# A minibinder against Trichinella PSF2

The binder covered a stretch of helices and loops toward the C-terminal end of the probable DNA replication complex GINS protein PSF2 from Trichinella. It was a 63-residue minibinder with two helices joined by a loop.

Target sequence: MEIEEAEFLAEKQIIEMLPNFKAPVLNLMTVTVGPFNPGVVTKAPLWLALLLCEQNRCRILPPSWLNVESLTEIRSAERAAPIFTKLPNPCFFEISTIILQKFSIEVPNADAVKALFHDILDIRMAKLDSSISAFFGSGSAHAVVNNLTSFEIIRIRSFLSDSLSRLNTLEMSANVNPFTVASASTSTSSTN

Starting binder sequence: SEEEERIERRIWMLLSELQKAIRELEGKAKNGEPVDLKDIEKAKKLVKEINEALDELEEARAQ

The two are predicted to dock like this:
């Protein structure tokens, strides 16, 4: 996952930051932020916190769940469950990627946190692939899959793009290739 | 949320329908059986519906 894509996908998620400036409450279109006071932890949308950090006006703080203790519990729960567990944020993977890549100095034991994060990511990827296969094999399998994050959404969109490519290939063959009959009324005696 | 769960269930139902449709269409093509262009078009509509449901899920989370 590229950092710019993660920033776009997680841009509306609320994170904590430490401003170095003072400003009144701002009523933005979809969220109210502030007041901002130097050194006072403040909640803001990620896009604003990133903009302010780029201007050297704040420090972004890691979420309360981005630590060894919390991620160890999350990894254990994800390993144990046959379905997706509820993650602490719908952009869990995007936020973690951004913070571990650009703000790792703010994360205690950042190397251990990175390893746990990648383990959780690998488990979720394997579950997503297995869940798709189970639906296909059974046709109506009980696979209630809740708790999708933006990461799974991106993989599903990638699967849709691949599916569309496969359908376009079939459509081209049906329109041009005389060996691929594209008719609802067909003679079965002409095949096989 | 309950809205998110409903959207998620819809996404999985549509994904299942899409996979079945593609498997059937590719199976017919492999066996030299006729492939109906209307069935290909229906499968492409499923792709569009799933993308729309994913957009709805992301919108529900932004609130």
């Amino acid at each position: 996952m590229e950092i710019e894509e993660a920033e776009f996908l997680a841009e509306k998620q609320i994170i904590e930051m430490l401003p170095n400036f003072k400003a009144p409450v701002l009523n933005l279109m979809t969220v109210t932020v502030g007041p901002f006071n130097p050194g006072v932890v403040t909640k803001a949308p990620l896009w604003l916190a990133l903009l302010l950090c780029e201007q050297n006006r704040c420090r972004i703080l890691p979420p309360s769940w981005l630590n060894v203790e919390s991620l160890t519990e999350i990894r254990s729960a994800e390993r144990a469950a046959p379905i997706f567990t509820k993650l602490p944020n719908p952009c869990f993977f995007e936020i973690s990627t951004i913070i571990l890549q650009k703000f790792s100095i703010e994360v205690p034991n950042a190397d251990a946190v990175k390893a746990l994060f990648h383990d959780i990511l690998d488990i979720r990827m394997a579950k997503l692939d297995s869940s798709i296969s189970a639906f296909f094999g059974s046709g109506s399998a009980h696979a209630v899959v809740n708790n999708l994050t933006s990461f799974e959404i991106i993989r599903i969109r990638s699967f849709l793009s691949d599916s569309l490519s496969r359908l376009n290939t079939l459509e081209m063959s049906a329109n041009v290739n005389p060996f691929t009959v594209a008719s609802a009324s067909t003679s079965t005696s002409s095949t096989n | 949320s309950e809205e998110e769960e409903r959207i998620e269930r819809r996404i999985w139902m549509l994904l299942s329908e899409l996979q079945k449709a593609i498997r059937e269409l590719e199976g017919k093509a492999k066996n030299g059986e006729p492939v109906d262009l209307k069935d290909i078009e229906k499968a492409k509509k499923l792709v569009k519906e799933i993308n729309e449901a994913l957009d709805e899920l992301e919108e529900a989370r932004a609130q």

Nothing was measured: all structures were computed, and each mutation's effect came from comparing modelled interfaces. Every design was judged against the parent sequence, meaning the best one up to that point.

## 1. N51E

N51E was predicted to be tolerated, with no net change. In the binder's second helix, Asn51 had hydrogen-bonded to target Arg157. Glutamate formed a salt bridge with that arginine and rested against target Leu160, while the binder shifted and made new contacts through Trp12 and Gln19. The charge pairing brought no evident benefit, and the parent sequence was kept.

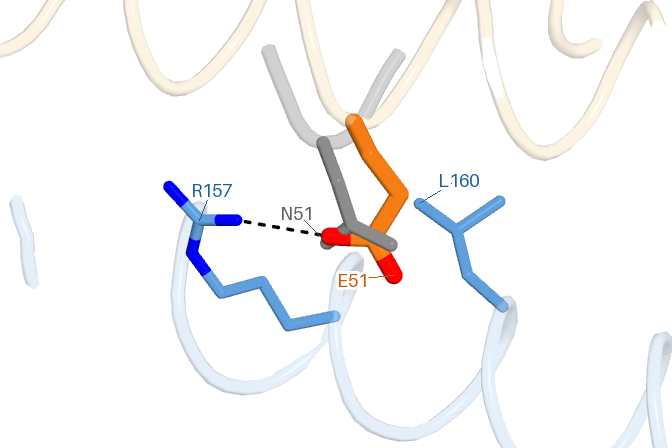
N51E beside target Arg157 and Leu160, with the old side chain gray, the new one orange and target residues blue. Dashes in these pictures mark polar contacts in a single prediction; the text follows the consensus of the predictions, so the two can differ.

## 2. R23M

The prediction for R23M was neutral. Arg23, in the binder's first helix, had only grazed target Phe136, whereas methionine settled against it. A nonpolar side chain suits an aromatic neighbour, but this contact was apparently too minor to matter, and the mutation was not retained.

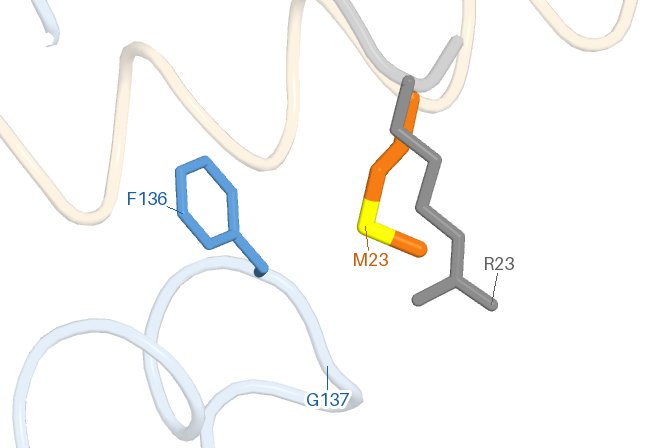
R23M with target Phe136 and Gly137.

## 3. A43I

A43I was predicted to be severely damaging. Ala43 of the second helix had sat against target Leu167. With isoleucine there, no reliable binding arrangement emerged, so new contacts could not be assessed. The larger, branched side chain probably did not fit, and alanine stayed.

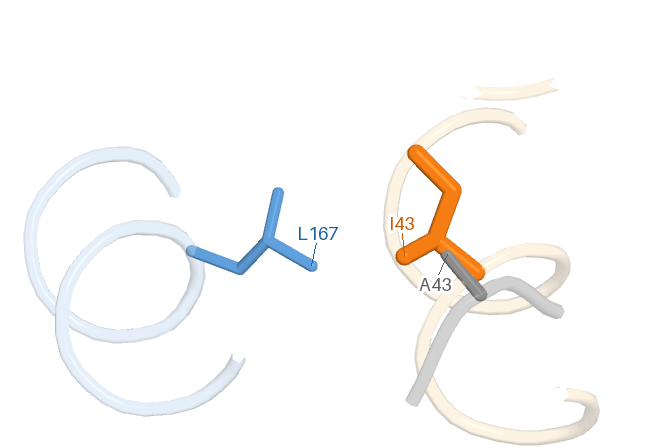
A43I with target Leu167.

## 4. D36L

D36L was predicted to make little difference. Neither aspartate nor leucine at this binder loop position touched the target consistently, which probably left the added hydrophobic group with nothing to do. Elsewhere, binder Trp12 reached target Leu148. The parent sequence stood.

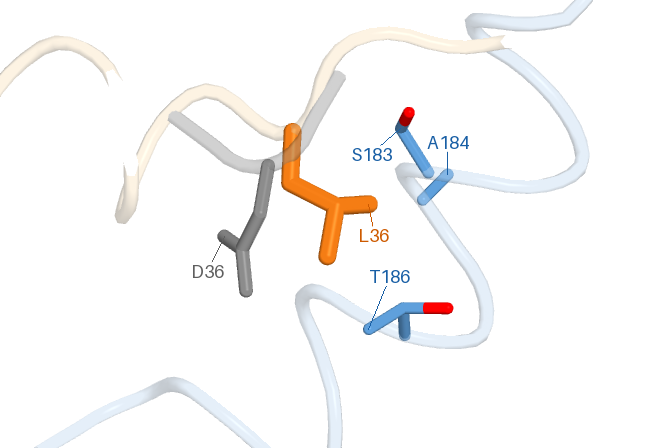
D36L with target Ser183, Ala184 and Thr186.

## 5. N51R

Like the glutamate before it, N51R was predicted to be tolerated. Arginine exchanged the hydrogen bond to target Arg157 for one to Ser161, and binder Leu37 lost touch with target Glu171. Since either charge was accepted, position 51 seemed able to accommodate various polar partners. Asparagine was retained.

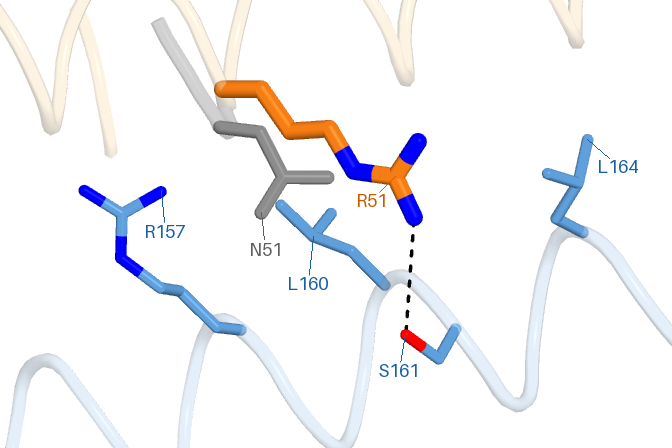
N51R among target Arg157, Leu160, Ser161 and Leu164.

## 6. A43S

A43S left the predicted interface about as good as before and was not adopted. Serine lay against target Leu167 just as alanine had. Taken with the isoleucine result, this suggested that small size mattered more here than hydrophobicity.

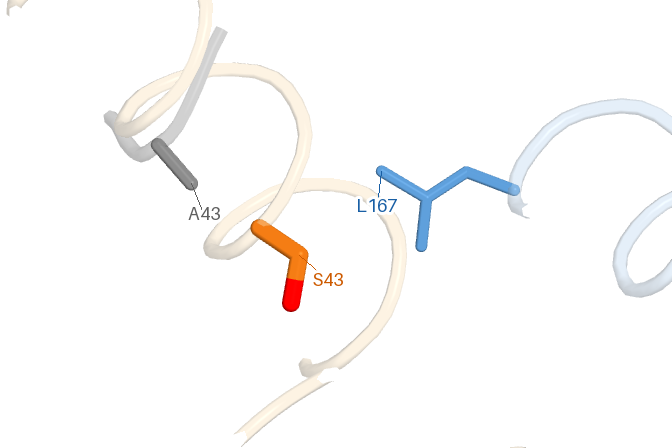
A43S with target Leu167.

## 7. D36E

No appreciable effect was predicted for D36E. The longer acid, like aspartate, found no lasting partner on the target, although binder Trp12 picked up target His142. Both substitutions pointed to a loop position outside the interface, and Asp36 remained.

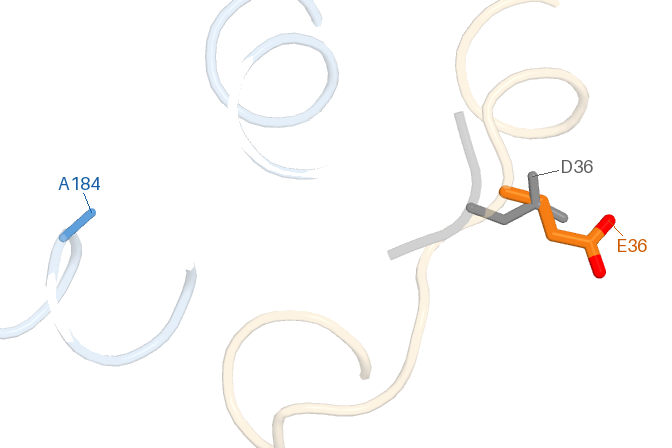
D36E with target Ala184.

## 8. R23E

R23E, a charge reversal, was predicted to be tolerated without gain. Arginine's faint contact with target Phe136 disappeared, and glutamate made no persistent replacement; binder Trp12 again reached target Leu148. With basic, nonpolar and acidic residues performing alike, position 23 seemed to contribute little in this parent sequence, which was kept.

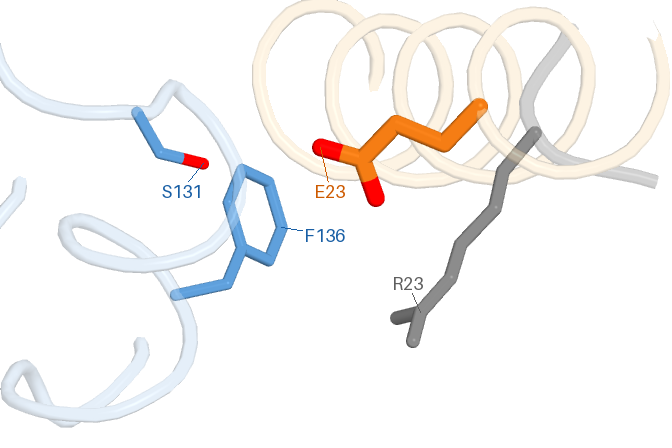
R23E with target Ser131 and Phe136.

## 9. I50N

I50N came out neutral in the prediction. Asparagine preserved the contact that Ile50, in the second helix, had made with target Leu160. Meanwhile, binder Glu5 met target Asn146, and binder Arg23 hydrogen-bonded to the backbone of target Phe136. These additions may have offset the loss of nonpolar surface. The mutation was not carried forward.

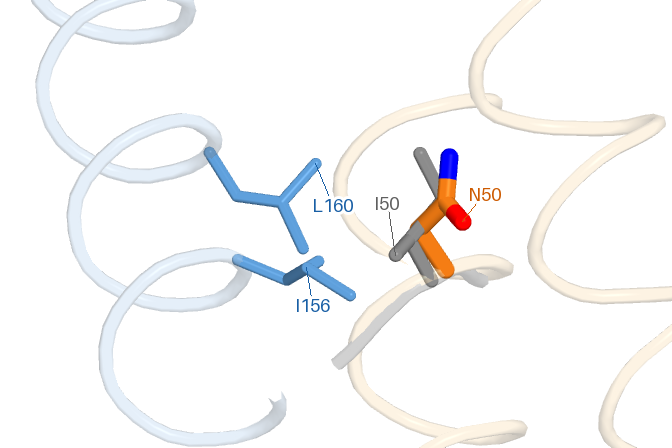
I50N with target Ile156 and Leu160.

## 10. R9N

R9N was predicted to be advantageous and became the new parent sequence. Arg9, in the first helix, had no regular contact with the target. Asparagine merely brushed the target's loop residues His142 and Asn146, and binder Leu37 lost its contact with target Glu171. A short, uncharged side chain may have sat more comfortably beside the loop, but the contacts did not explain the gain.

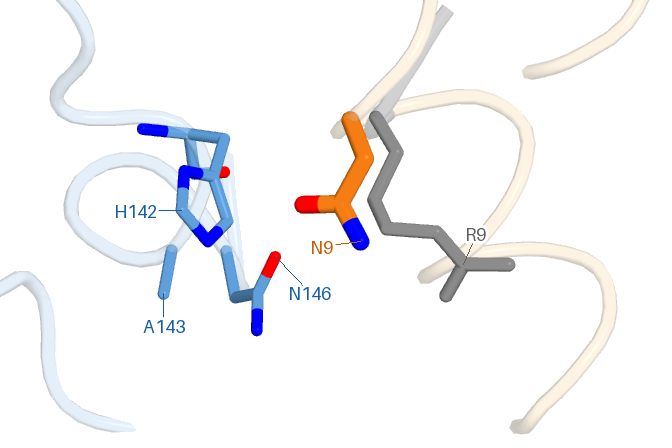
R9N beside target His142, Ala143 and Asn146.

## 11. D55E

On the R9N parent sequence, D55E was predicted to be damaging and was dropped. Asp55 of the second helix had formed a salt bridge with target Arg157, whereas glutamate held no stable contact. The charge was unchanged, so the extra methylene probably misplaced the carboxylate. New nonpolar contacts from binder Leu18, Ile40 and Val47 did not compensate.

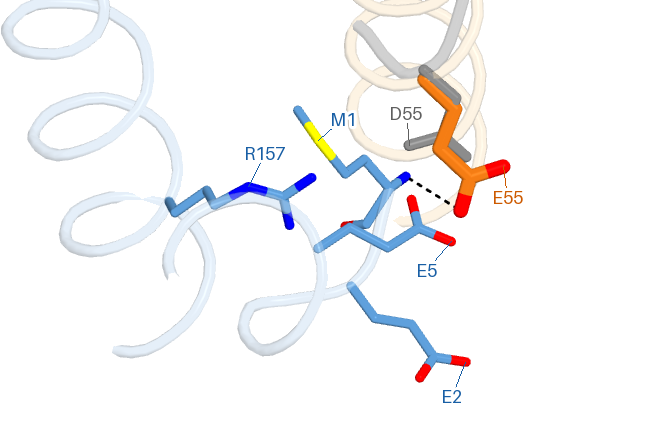
D55E with target Met1, Glu2, Glu5 and Arg157.

## 12. I22F

I22F was predicted to be advantageous, and it joined R9N in the parent sequence. Ile22 of the first helix had touched target Ser163 and Leu167. Phenylalanine kept both and extended to Phe135, Phe136 and Arg166, plausibly filling a broad, partly aromatic hollow more completely.

The binder also moved. Its Glu8 gained a hydrogen bond to target Asn146, Ile11 met Val145, and Gln19 bonded to the backbone of Phe135. In exchange, binder Trp12 left Phe135 and Val145, and Leu15 left Ile156. The benefit may therefore have come from both the ring and the rearrangement.

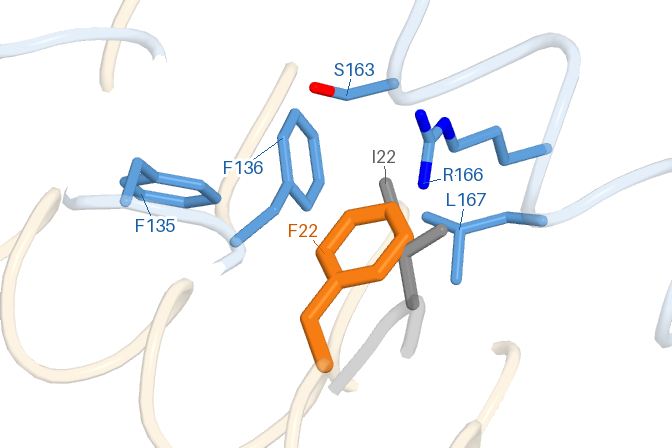
I22F among target Phe135, Phe136, Ser163, Arg166 and Leu167.

## 13. E8Q

For E8Q, made on R9N+I22F, the predicted effect was damaging. Glu8, early in the first helix, had hydrogen-bonded to target Asn146 and the backbone of Asn147. Glutamine still touched Asn146 but lost that hydrogen bond, bonding instead to the backbones of Asn147 and Leu148. A carboxylate, as the stronger acceptor, probably suited this loop better. Added contacts from binder Trp12 and Leu57 did not make up the difference, and glutamate stayed.

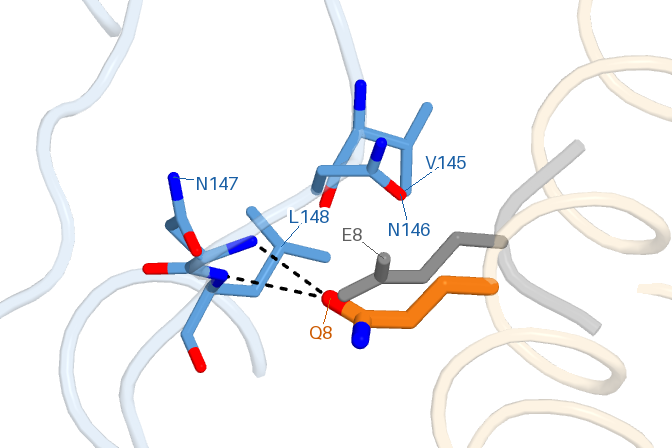
E8Q with target Val145, Asn146, Asn147 and Leu148.

## 14. I50Q

I50Q was predicted to be damaging and was discarded. Glutamine still rested against target Leu160, but binder Glu8 lost its hydrogen bond to target Asn146, while binder Trp12 regained target Val145. Polarity alone was an unlikely explanation, because asparagine had been tolerated here. The longer side chain or the changed parent sequence might have made the difference.

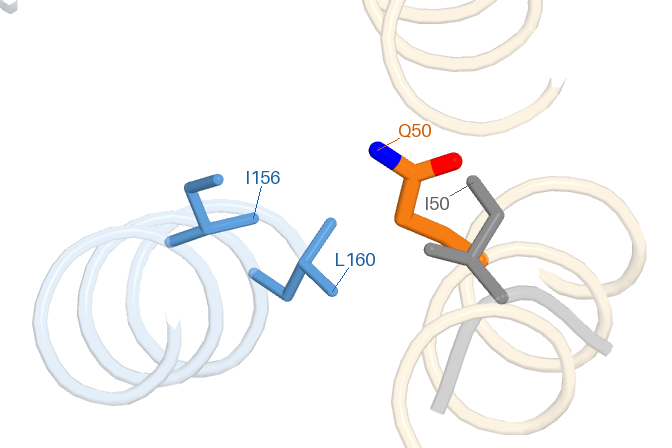
I50Q with target Ile156 and Leu160.

## 15. K20R

K20R was predicted to be tolerated, with no advantage. Neither lysine nor arginine at this first-helix position engaged the target consistently, and the charge was conserved, so the interface presumably had little to respond to. Lysine was kept.

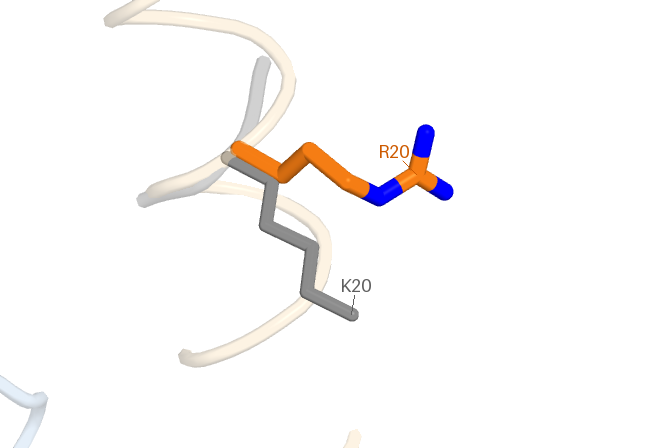
K20R, with no target residue close enough to be drawn.

## The resulting design and what the target favored

The best design was R9N+I22F. It was predicted to be far better than the start, with a confidently modelled interface.

Final binder sequence: SEEEERIENRIWMLLSELQKAFRELEGKAKNGEPVDLKDIEKAKKLVKEINEALDELEEARAQ

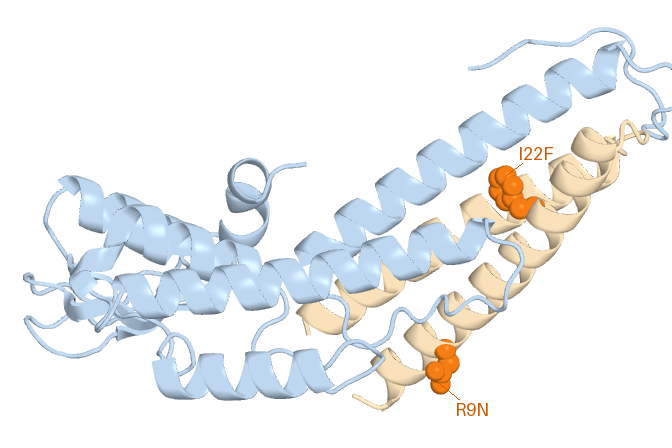
The whole final complex, with the target pale blue, the binder pale orange and the side chains that differ from the start as orange spheres.

Along the first helix, the predictions favored an aromatic ring at binder position 22, among target Phe135, Phe136 and Leu167. Beside the target's loop, they preferred glutamate at binder position 8, hydrogen-bonded to Asn146 and Asn147, and asparagine over arginine at position 9.

Along the second helix, they favored a small residue at binder position 43 against target Leu167, and aspartate at 55 for target Arg157. Isoleucine was the safest choice at 50, against target Leu160. Binder Leu37, Ile40, Val47 and Leu54 supplied further packing, while Glu26, Lys44 and Glu58 formed salt bridges with target Arg166, Glu171 and Arg157, respectively, although none of these binder positions was varied.

Binder positions 20, 23, 36 and 51 accepted the substitutions tried without benefit. The predictions argued most strongly against bulk at position 43, and also against lengthening Asp55, neutralizing Glu8 or placing glutamine at 50.